# Fitting a minibinder to D,D-heptose 1,7-bisphosphate phosphatase

The target was D,D-heptose 1,7-bisphosphate phosphatase from Nitrososphaerota, possibly a single domain of it: MNKKKAIFLDRDGILNRNRDDYVKDISELEIFPNIENFIKKLQASGFLIIVVSNQSAINRGLTTHSNVDEIHASIQAYLNKFGANIDNFYYCPHTPAENCTCRKPKPGLLIKAIDDFSIDPLSSWMVGDRDSDVDAGESVGCKTIKIQENSCDFENILKTILS

The starting design was an 87-residue minibinder: MTLEEILKNPSLSDKEKAYLIQEGELYGVGGEDIADYSIEKLEEKVKEFKKIIEKNKGNKDLVKVAKKVLKAHENILEFKKARAARQ

Folding the sequences together gives this model.
């Protein structure tokens, strides 16, 4: 079995600006500049690119699966203009009260992606802006990088991963 | 508005108190997400919400929300303690 390497990315605060009241539809989406070069360089180095996010606004009734899917399609369309691509988006719609297995820091989304793509977590990274991202990544054996929310610190991430 | 300020506010109905506590303490509105709390912080919150439930038995709306908040903190605390024990 040929195992693949991946970069797992948080969405809010990493690819688009985080909002305290959630990014609920395309009108609230602010994609960071230069994510296309960041993604493209990782892909050129042989990484699958997989987004994993908590989207509890869905089960709070503030948005829908359809709206979140449209946000993901918009990010993908933006990246495709520049020859970059995300291999898949995973998200958890649950509130903290629902005790699911997929809401970070629990690793359920990472586990599903690892199974779906035959990923070796020991050759893979989780990049996020919260302790829950680090905890989820470490629990499956990924290396981790935590950056400041909305910092767009892509060059330092690339240096660390591609050193 | 802090949790103590909400609980002691005579201008808030029982339902209004429950709503504000849910927004702040369960969903992290205006503050921190439970997912990011340390074990120490989670333990503090578990103690705090057990006391809130005990002190407010006559307020069914508040107790219902406080039990949700307590369970959410306990679930993440259990996960984080189990992971820490394996390291």
């Amino acid at each position: 079995m040929n195992k693949k390497k991946a970069i797992f990315l948080d969405r809010d605060g990493i690819l688009n600006r985080n909002r305290d009241d959630y990014v609920k539809d395309i009108s609230e989406l602010e994609i960071f500049p230069n994510i296309e070069n960041f993604i493209k360089k990782l892909q050129a180095s042989g990484f699958l690119i997989i987004v994993v996010s908590n989207q509890s606004a869905i089960n709070r009734g503030l948005t829908t699966h359809s709206n979140v899917d449209e946000i993901h399609a918009s990010i993908q369309a933006y990246l495709n203009k520049f020859g970059a691509n995300i291999d898949n988006f995973y998200y958890c719609p649950h509130t903290p009260a629902e005790n699911c297995t997929c809401r970070k820091p629990k690793p359920g989304l990472l586990i599903k992606a690892i199974d779906d793509f035959s990923i070796d977590p020991l050759s893979s990274w989780m990049v996020g802006d919260r302790d829950s991202d680090v905890d989820a990544g470490e629990s499956v054996g990924c290396k981790t990088i935590k950056i400041q929310e909305n910092s767009c610190d892509f060059e330092n991430i690339l240096k660390t991963i591609l050193s | 508005m802090t949790l103590e300020e909400i609980l002691k506010n005579p201008s808030l109905s029982d339902k209004e108190k429950a709503y504000l506590i849910q927004e702040g303490e369960l969903y992290g509105v205006g503050g921190e997400d439970i997912a990011d709390y340390s074990i120490e912080k989670l333990e503090e919150k578990v103690k705090e919400f057990k006391k809130i439930i005990e002190k407010n038995k006559g307020n069914k709306d508040l107790v219902k929300v406080a039990k949700k908040v307590l369970k959410a903190h306990e679930n993440i605390l259990e996960f984080k303690k189990a992971r820490a024990a394996r390291q």

The site on the target ran from Arg60, past Thr95, Pro96, Ala97 and Asn99, through a loop carrying Arg103 to Lys106, and on to Pro107 and the stretch from Arg130 to Ser139. The binder met it with helix 2, the following loop and helix 4. Every structure and binding effect here came from computer prediction, with nothing measured. Each variant was built on, and compared with, the best design so far, called the template.

## Helix 2 and the binder's loop

The first variant put phenylalanine in place of Glu23 and arginine in place of Lys68. Here was the deal: it was predicted to bind much worse. The model could not place it with confidence. Glu23, on helix 2, had formed a salt bridge with the target's Arg60, which phenylalanine cannot do, while Lys68, on helix 4, had only grazed Ala97. The lost charge pair was a plausible culprit.

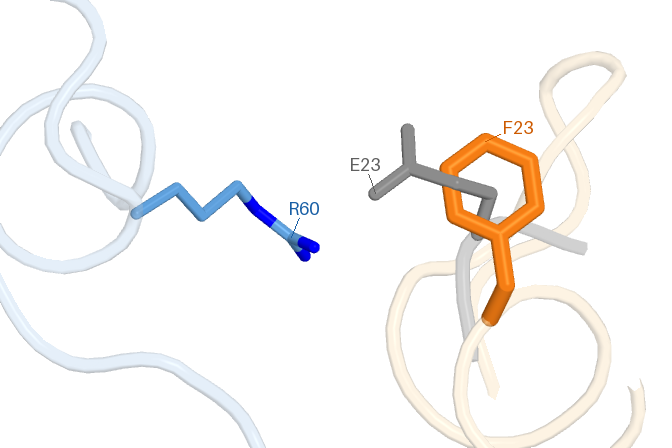
Phenylalanine in place of Glu23, with target Arg60; close-ups show old side chains in gray, new ones in orange and target residues in blue. Dashes in these pictures mark polar contacts in a single prediction; the description keeps to bonds found in a majority of the models.

Next came isoleucine in place of Val29 and serine in place of Ala35, both in the loop. Think of this pair as a predicted downgrade to binding. Ile29 brushed the target's Asp20 and Tyr22 as well as Arg60, which valine had already grazed. Ser35 hydrogen-bonded to the backbone of Lys104, where alanine had made only light contact. These contacts did not explain the decline.

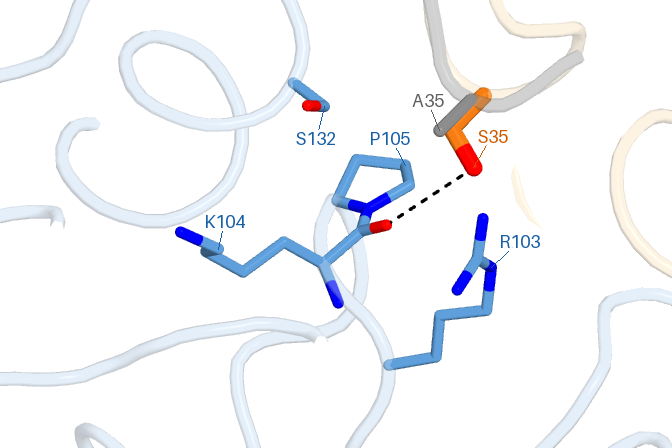
Serine in place of Ala35, with target Arg103, Lys104, Pro105 and Ser132.

Phenylalanine in place of Tyr27, with methionine in place of Phe79, was predicted to leave the binder far less able to bind. No reliable pose emerged. Tyr27, on helix 2, had rested against the target's Arg60, Thr95 and Pro96, and Phe79, on helix 4, against Pro105, Lys106 and Pro107. Aromatic faces pack well on proline, so losing the ring at 79 may have hurt, as may losing the hydroxyl at 27.

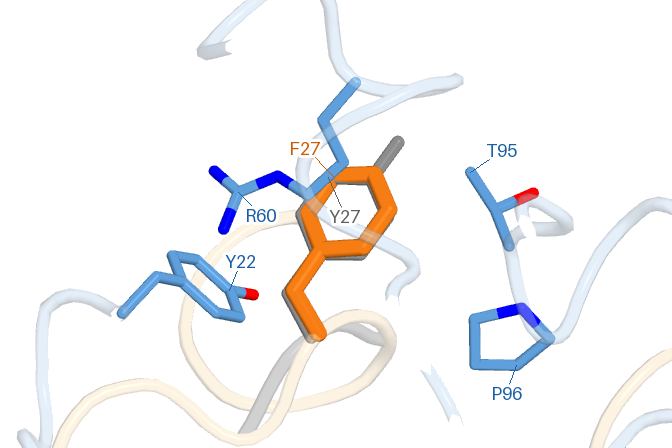
Phenylalanine in place of Tyr27, laid onto the template's pose, with target Tyr22, Arg60, Thr95 and Pro96.

With glutamate in place of Asp33 and leucine in place of Phe79, the design was expected to lose much of its affinity. Its placement became uncertain. The loop's Asp33 had paired with the target's Arg103, and glutamate kept that charge on a longer arm. Leucine stayed hydrophobic but offered the prolines no flat face. Either change in shape could have mattered.

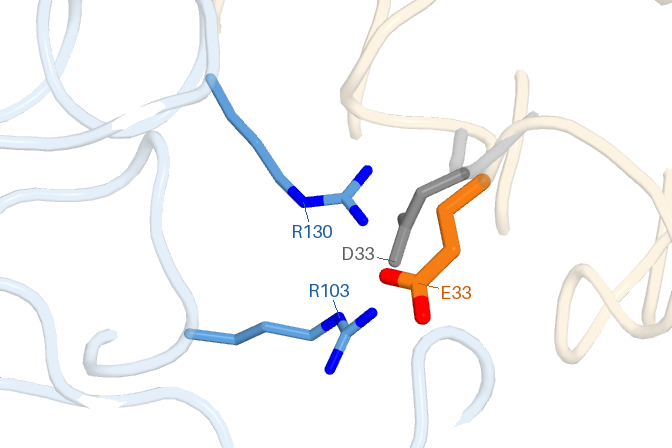
Glutamate in place of Asp33, laid onto the template's pose, with target Arg103 and Arg130.

## The surface around Pro96

For arginine in place of Lys68 and leucine in place of Ala72, the story was much weaker predicted binding. The model found no convincing complex. Ala72, on helix 4, had packed directly on the target's Pro96, suggesting little room for more than a methyl group. Arg68 had also appeared in the first variant, however, so it could not be cleared.

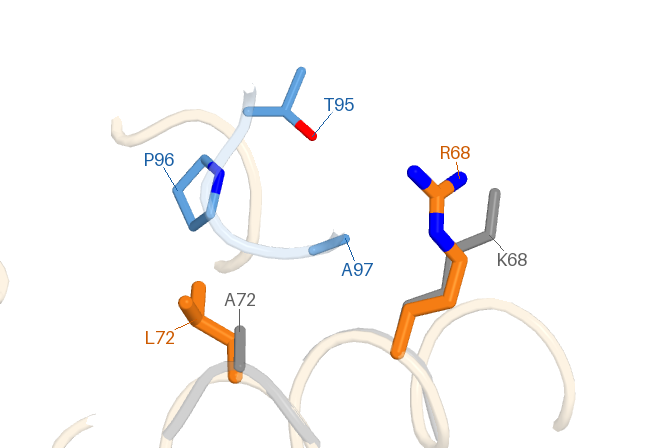
Arginine in place of Lys68 and leucine in place of Ala72, laid onto the template's pose, with target Thr95, Pro96 and Ala97.

Histidine in place of Glu23 and asparagine in place of Tyr27 amounted to a steep downgrade in modelled binding. The binder had no dependable position. Both of helix 2's holds on the target's Arg60 had changed: histidine lacked the negative charge, and asparagine probably could not cover the surface that tyrosine had.

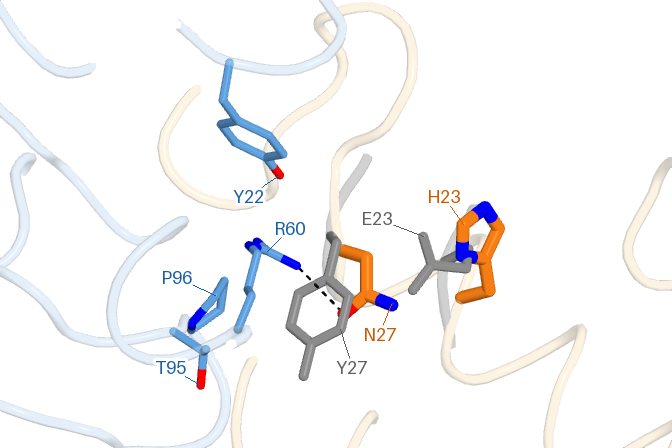
Asparagine in place of Tyr27 and histidine in place of Glu23, with target Tyr22, Arg60, Thr95 and Pro96.

## From Asn99 to Pro107

A variant with lysine in place of Asn75 and arginine in place of Phe79 was predicted to be far less able to bind. It gave no trustworthy pose. Asn75, on helix 4, had packed against and hydrogen-bonded to the target's Asn99. Both new side chains brought positive charge toward the target's Lys106, so repulsion may have compounded the missing ring.

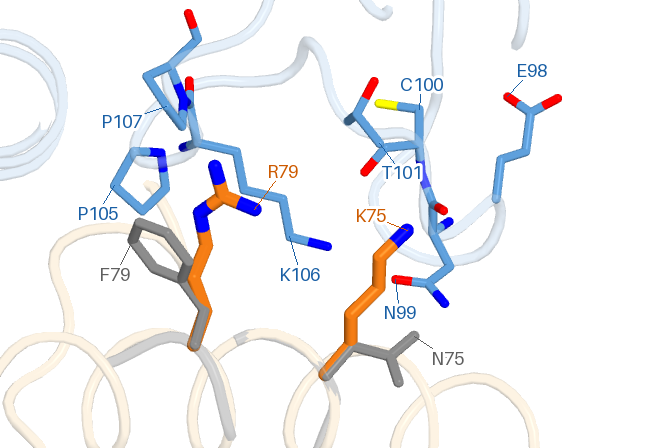
Arginine in place of Phe79 and lysine in place of Asn75, laid onto the template's pose, with target Glu98 to Thr101 and Pro105 to Pro107.

Lysine in place of Ala35 and isoleucine in place of Ala72 brought a large loss of predicted affinity. The docking was unresolved. Ala35 had sat lightly against the target's Lys104, Pro105 and Ser132, and Ala72 against Pro96. Enlarging both may have held the two surfaces apart.

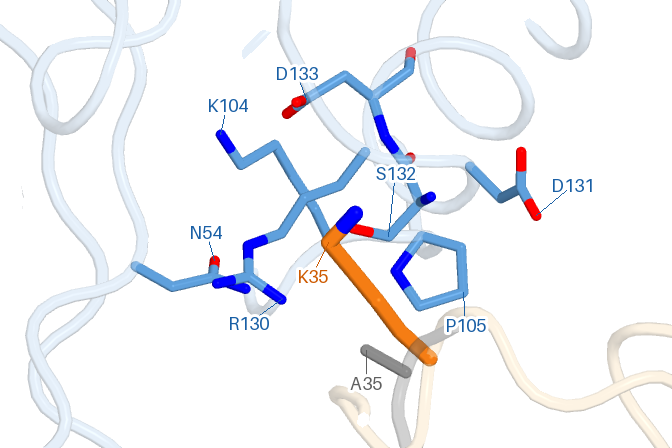
Lysine in place of Ala35, laid onto the template's pose, with target Asn54, Lys104, Pro105 and Arg130 to Asp133.

Then came valine in place of Ile34 and aspartate in place of Asn75. The upshot was better predicted binding. Val34, in the loop, packed on the target's Pro96 as isoleucine had. Asp75 stayed against Asn99, giving up the hydrogen bond but gaining a salt bridge with Lys106. Elsewhere, the binder's Lys71 settled against Asn99, and its Arg83 let go of Asp135. The new charge pair was an appealing explanation, though neither mutation was tried alone. This variant became the template.

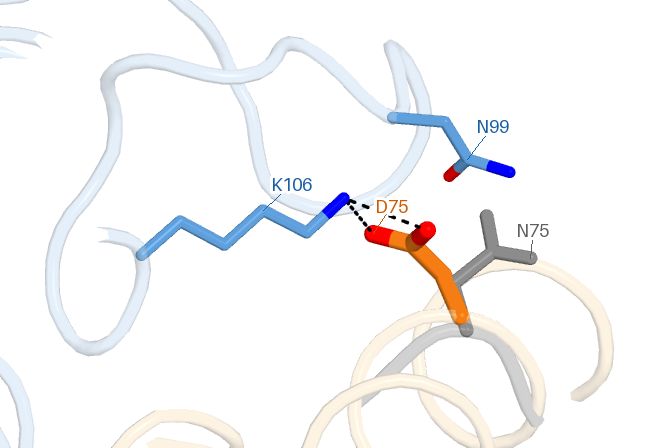
Aspartate in place of Asn75, with target Asn99 and Lys106.

Threonine in place of both Lys71 and Asp75 counted as a downgrade to predicted binding. Position 71, on helix 4, shifted its packing from the target's Asn99 to Ala97. Thr75 still lay against Asn99 and hydrogen-bonded to both it and Lys106, but neutral bonds were perhaps a poor trade for the salt bridge.

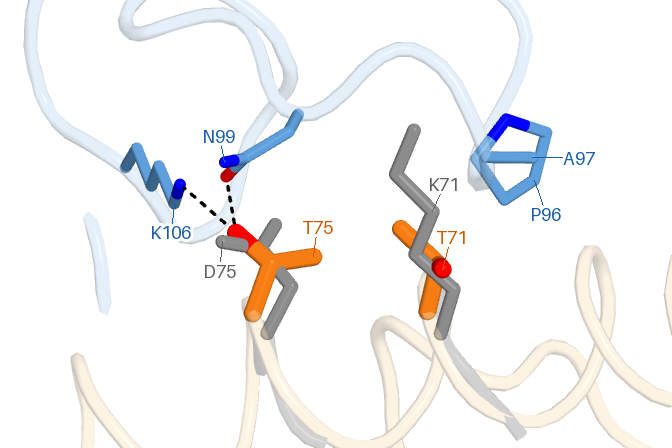
Threonine in place of Asp75 and Lys71, with target Pro96, Ala97, Asn99 and Lys106.

Aspartate in place of Tyr27 and glutamate in place of Asp75 left the binder, by prediction, much less able to bind. No clear arrangement was found. Any attraction between Asp27 and the target's Arg60 seemingly failed to replace tyrosine's broad packing. Glu75 kept its charge, but may have been too long to pair well with Lys106.

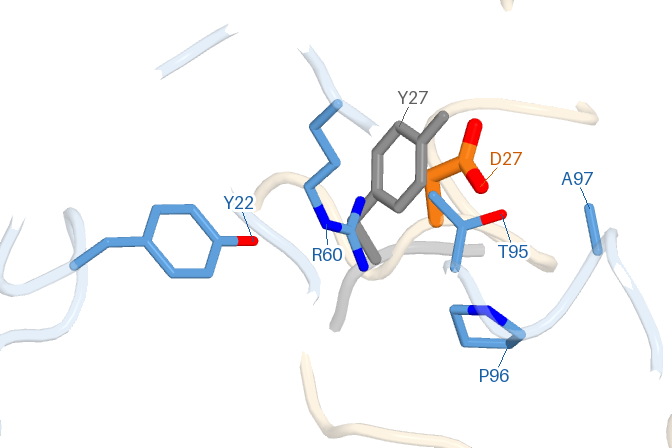
Aspartate in place of Tyr27, with target Tyr22, Arg60, Thr95, Pro96 and Ala97.

## The Arg130 to Ser139 stretch and the rim

With threonine in place of Asp36 and tryptophan in place of Phe79, computed affinity fell sharply. The pose was too uncertain to read. In the starting design, the loop's Asp36 had formed a salt bridge with the target's Arg130 and hydrogen bonds with Ser132, a network threonine was unlikely to reproduce. Tryptophan kept an aromatic face, but possibly an oversized one.

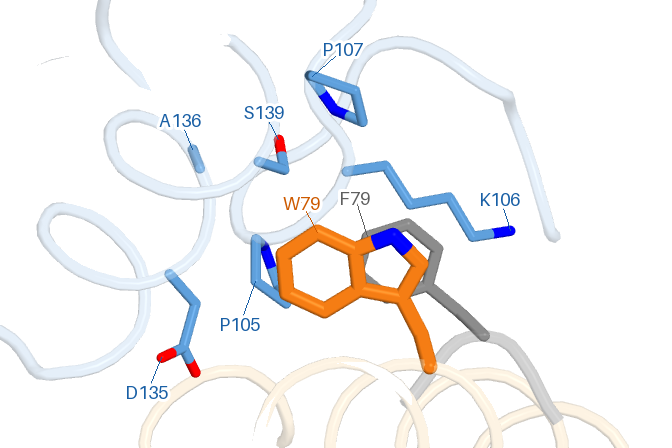
Tryptophan in place of Phe79, with target Pro105, Lys106, Pro107, Asp135, Ala136 and Ser139.

Alanine in place of Lys71 and lysine in place of Arg83 followed, and the verdict was stronger predicted binding. Ala71 made no lasting contact, giving up lysine's packing on the target's Asn99. Farther along helix 4, Arg83 had only been packing on Glu138 and Ser139. Lys83 kept that packing, reached Asp135 too, and formed salt bridges with both acids. Lysine may have fitted this acidic patch better, though Ala71 could also have contributed. Both mutations joined the template.

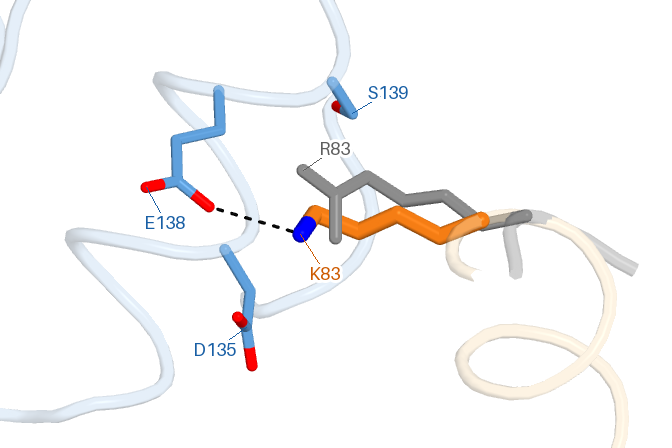
Lysine in place of Arg83, with target Asp135, Glu138 and Ser139.

Leucine in place of both Val29 and Ala35 was a major downgrade to expected binding. The model did not settle on a complex. The original residues had only skimmed the target, at Arg60 and around Lys104. Serine, lysine and leucine at 35 had now each accompanied a decline, hinting at a tight space, although position 29 might have shared the blame.

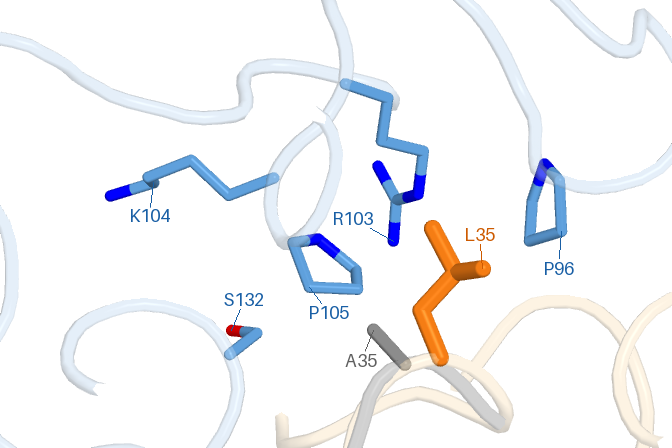
Leucine in place of Ala35, with target Pro96, Arg103, Lys104, Pro105 and Ser132.

Glutamate in place of Phe79 and tyrosine in place of Arg86 were predicted to leave the binder far less able to bind. Its position was in doubt. Arg86, on helix 4, had hardly reached the target's Ser139, so suspicion fell on position 79, where a charged group replaced the ring lying on the prolines.

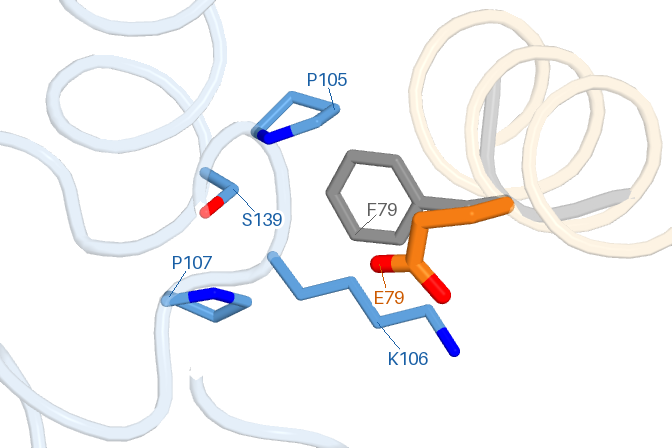
Glutamate in place of Phe79, laid onto the template's pose, with target Pro105, Lys106, Pro107 and Ser139.

The variant with tyrosine in place of Leu26 and serine in place of Arg86 was expected to lose a great deal of affinity. On helix 2, Leu26 had packed on the target's Ala97, whereas Tyr26 lay on Thr95, and neighboring Tyr27 came off Pro96. Ser86 lost arginine's faint contact with Ser139. The larger ring at 26 may have displaced the helix.

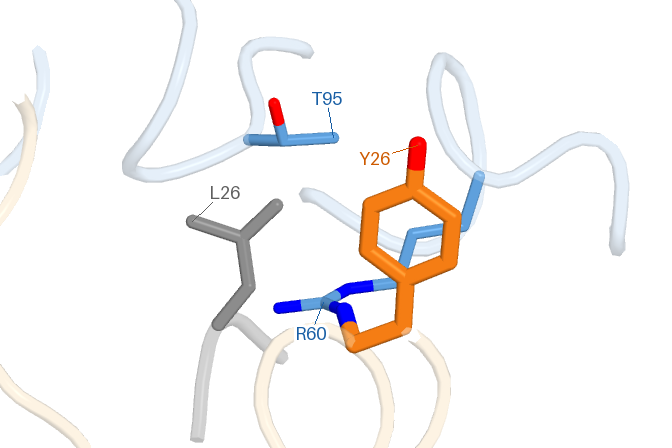
Tyrosine in place of Leu26, with the template laid onto the new pose, beside target Arg60 and Thr95.

## The whole interface

The best design overall carried Val34, Ala71, Asp75 and Lys83: MTLEEILKNPSLSDKEKAYLIQEGELYGVGGEDVADYSIEKLEEKVKEFKKIIEKNKGNKDLVKVAKKVLAAHEDILEFKKAKAARQ

It was predicted to bind far better than the starting design, with a confidently modelled interface.

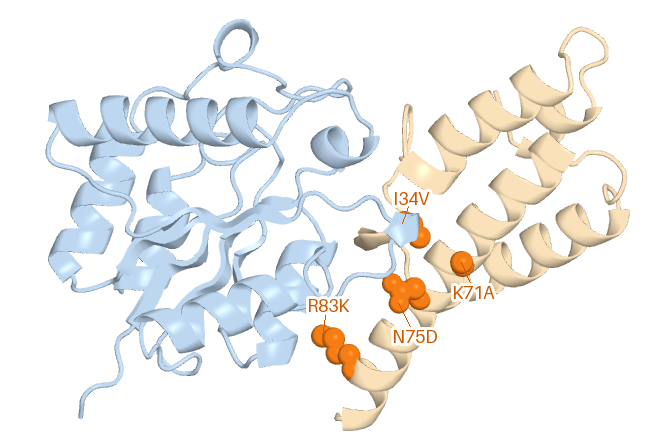
The final complex, with the target in pale blue, the binder in pale orange and side chains that differ from the start as orange spheres.

Because mutations came in pairs, preferences at single positions remained inferences. The predictions favored close packing on the target's prolines: Tyr27, Val34 and a small Ala72 on Pro96, with Leu26 beside them on Ala97, then Ile76 on Pro105 and Phe79 across Pro105 to Pro107.

Around that core, they favored complementary charge. The binder's acids Glu23, Asp33 and Asp75 met the target's Arg60, Arg103 and Lys106, while Asp36 packed on Arg130 and hydrogen-bonded to Asp131 and Ser132. The binder's Lys80 paired with Asp135, and its Lys83 with both Asp135 and Glu138. One mismatch remained untested, with the binder's Glu32 close to the target's Asp131.

The predictions argued against replacing Tyr27 or Phe79, even with other aromatics, and against enlarging Leu26, Val29, Ala35 or Ala72. They also disfavored removing or lengthening the acids that faced the target's basic residues, or bringing positive charge near its Lys106.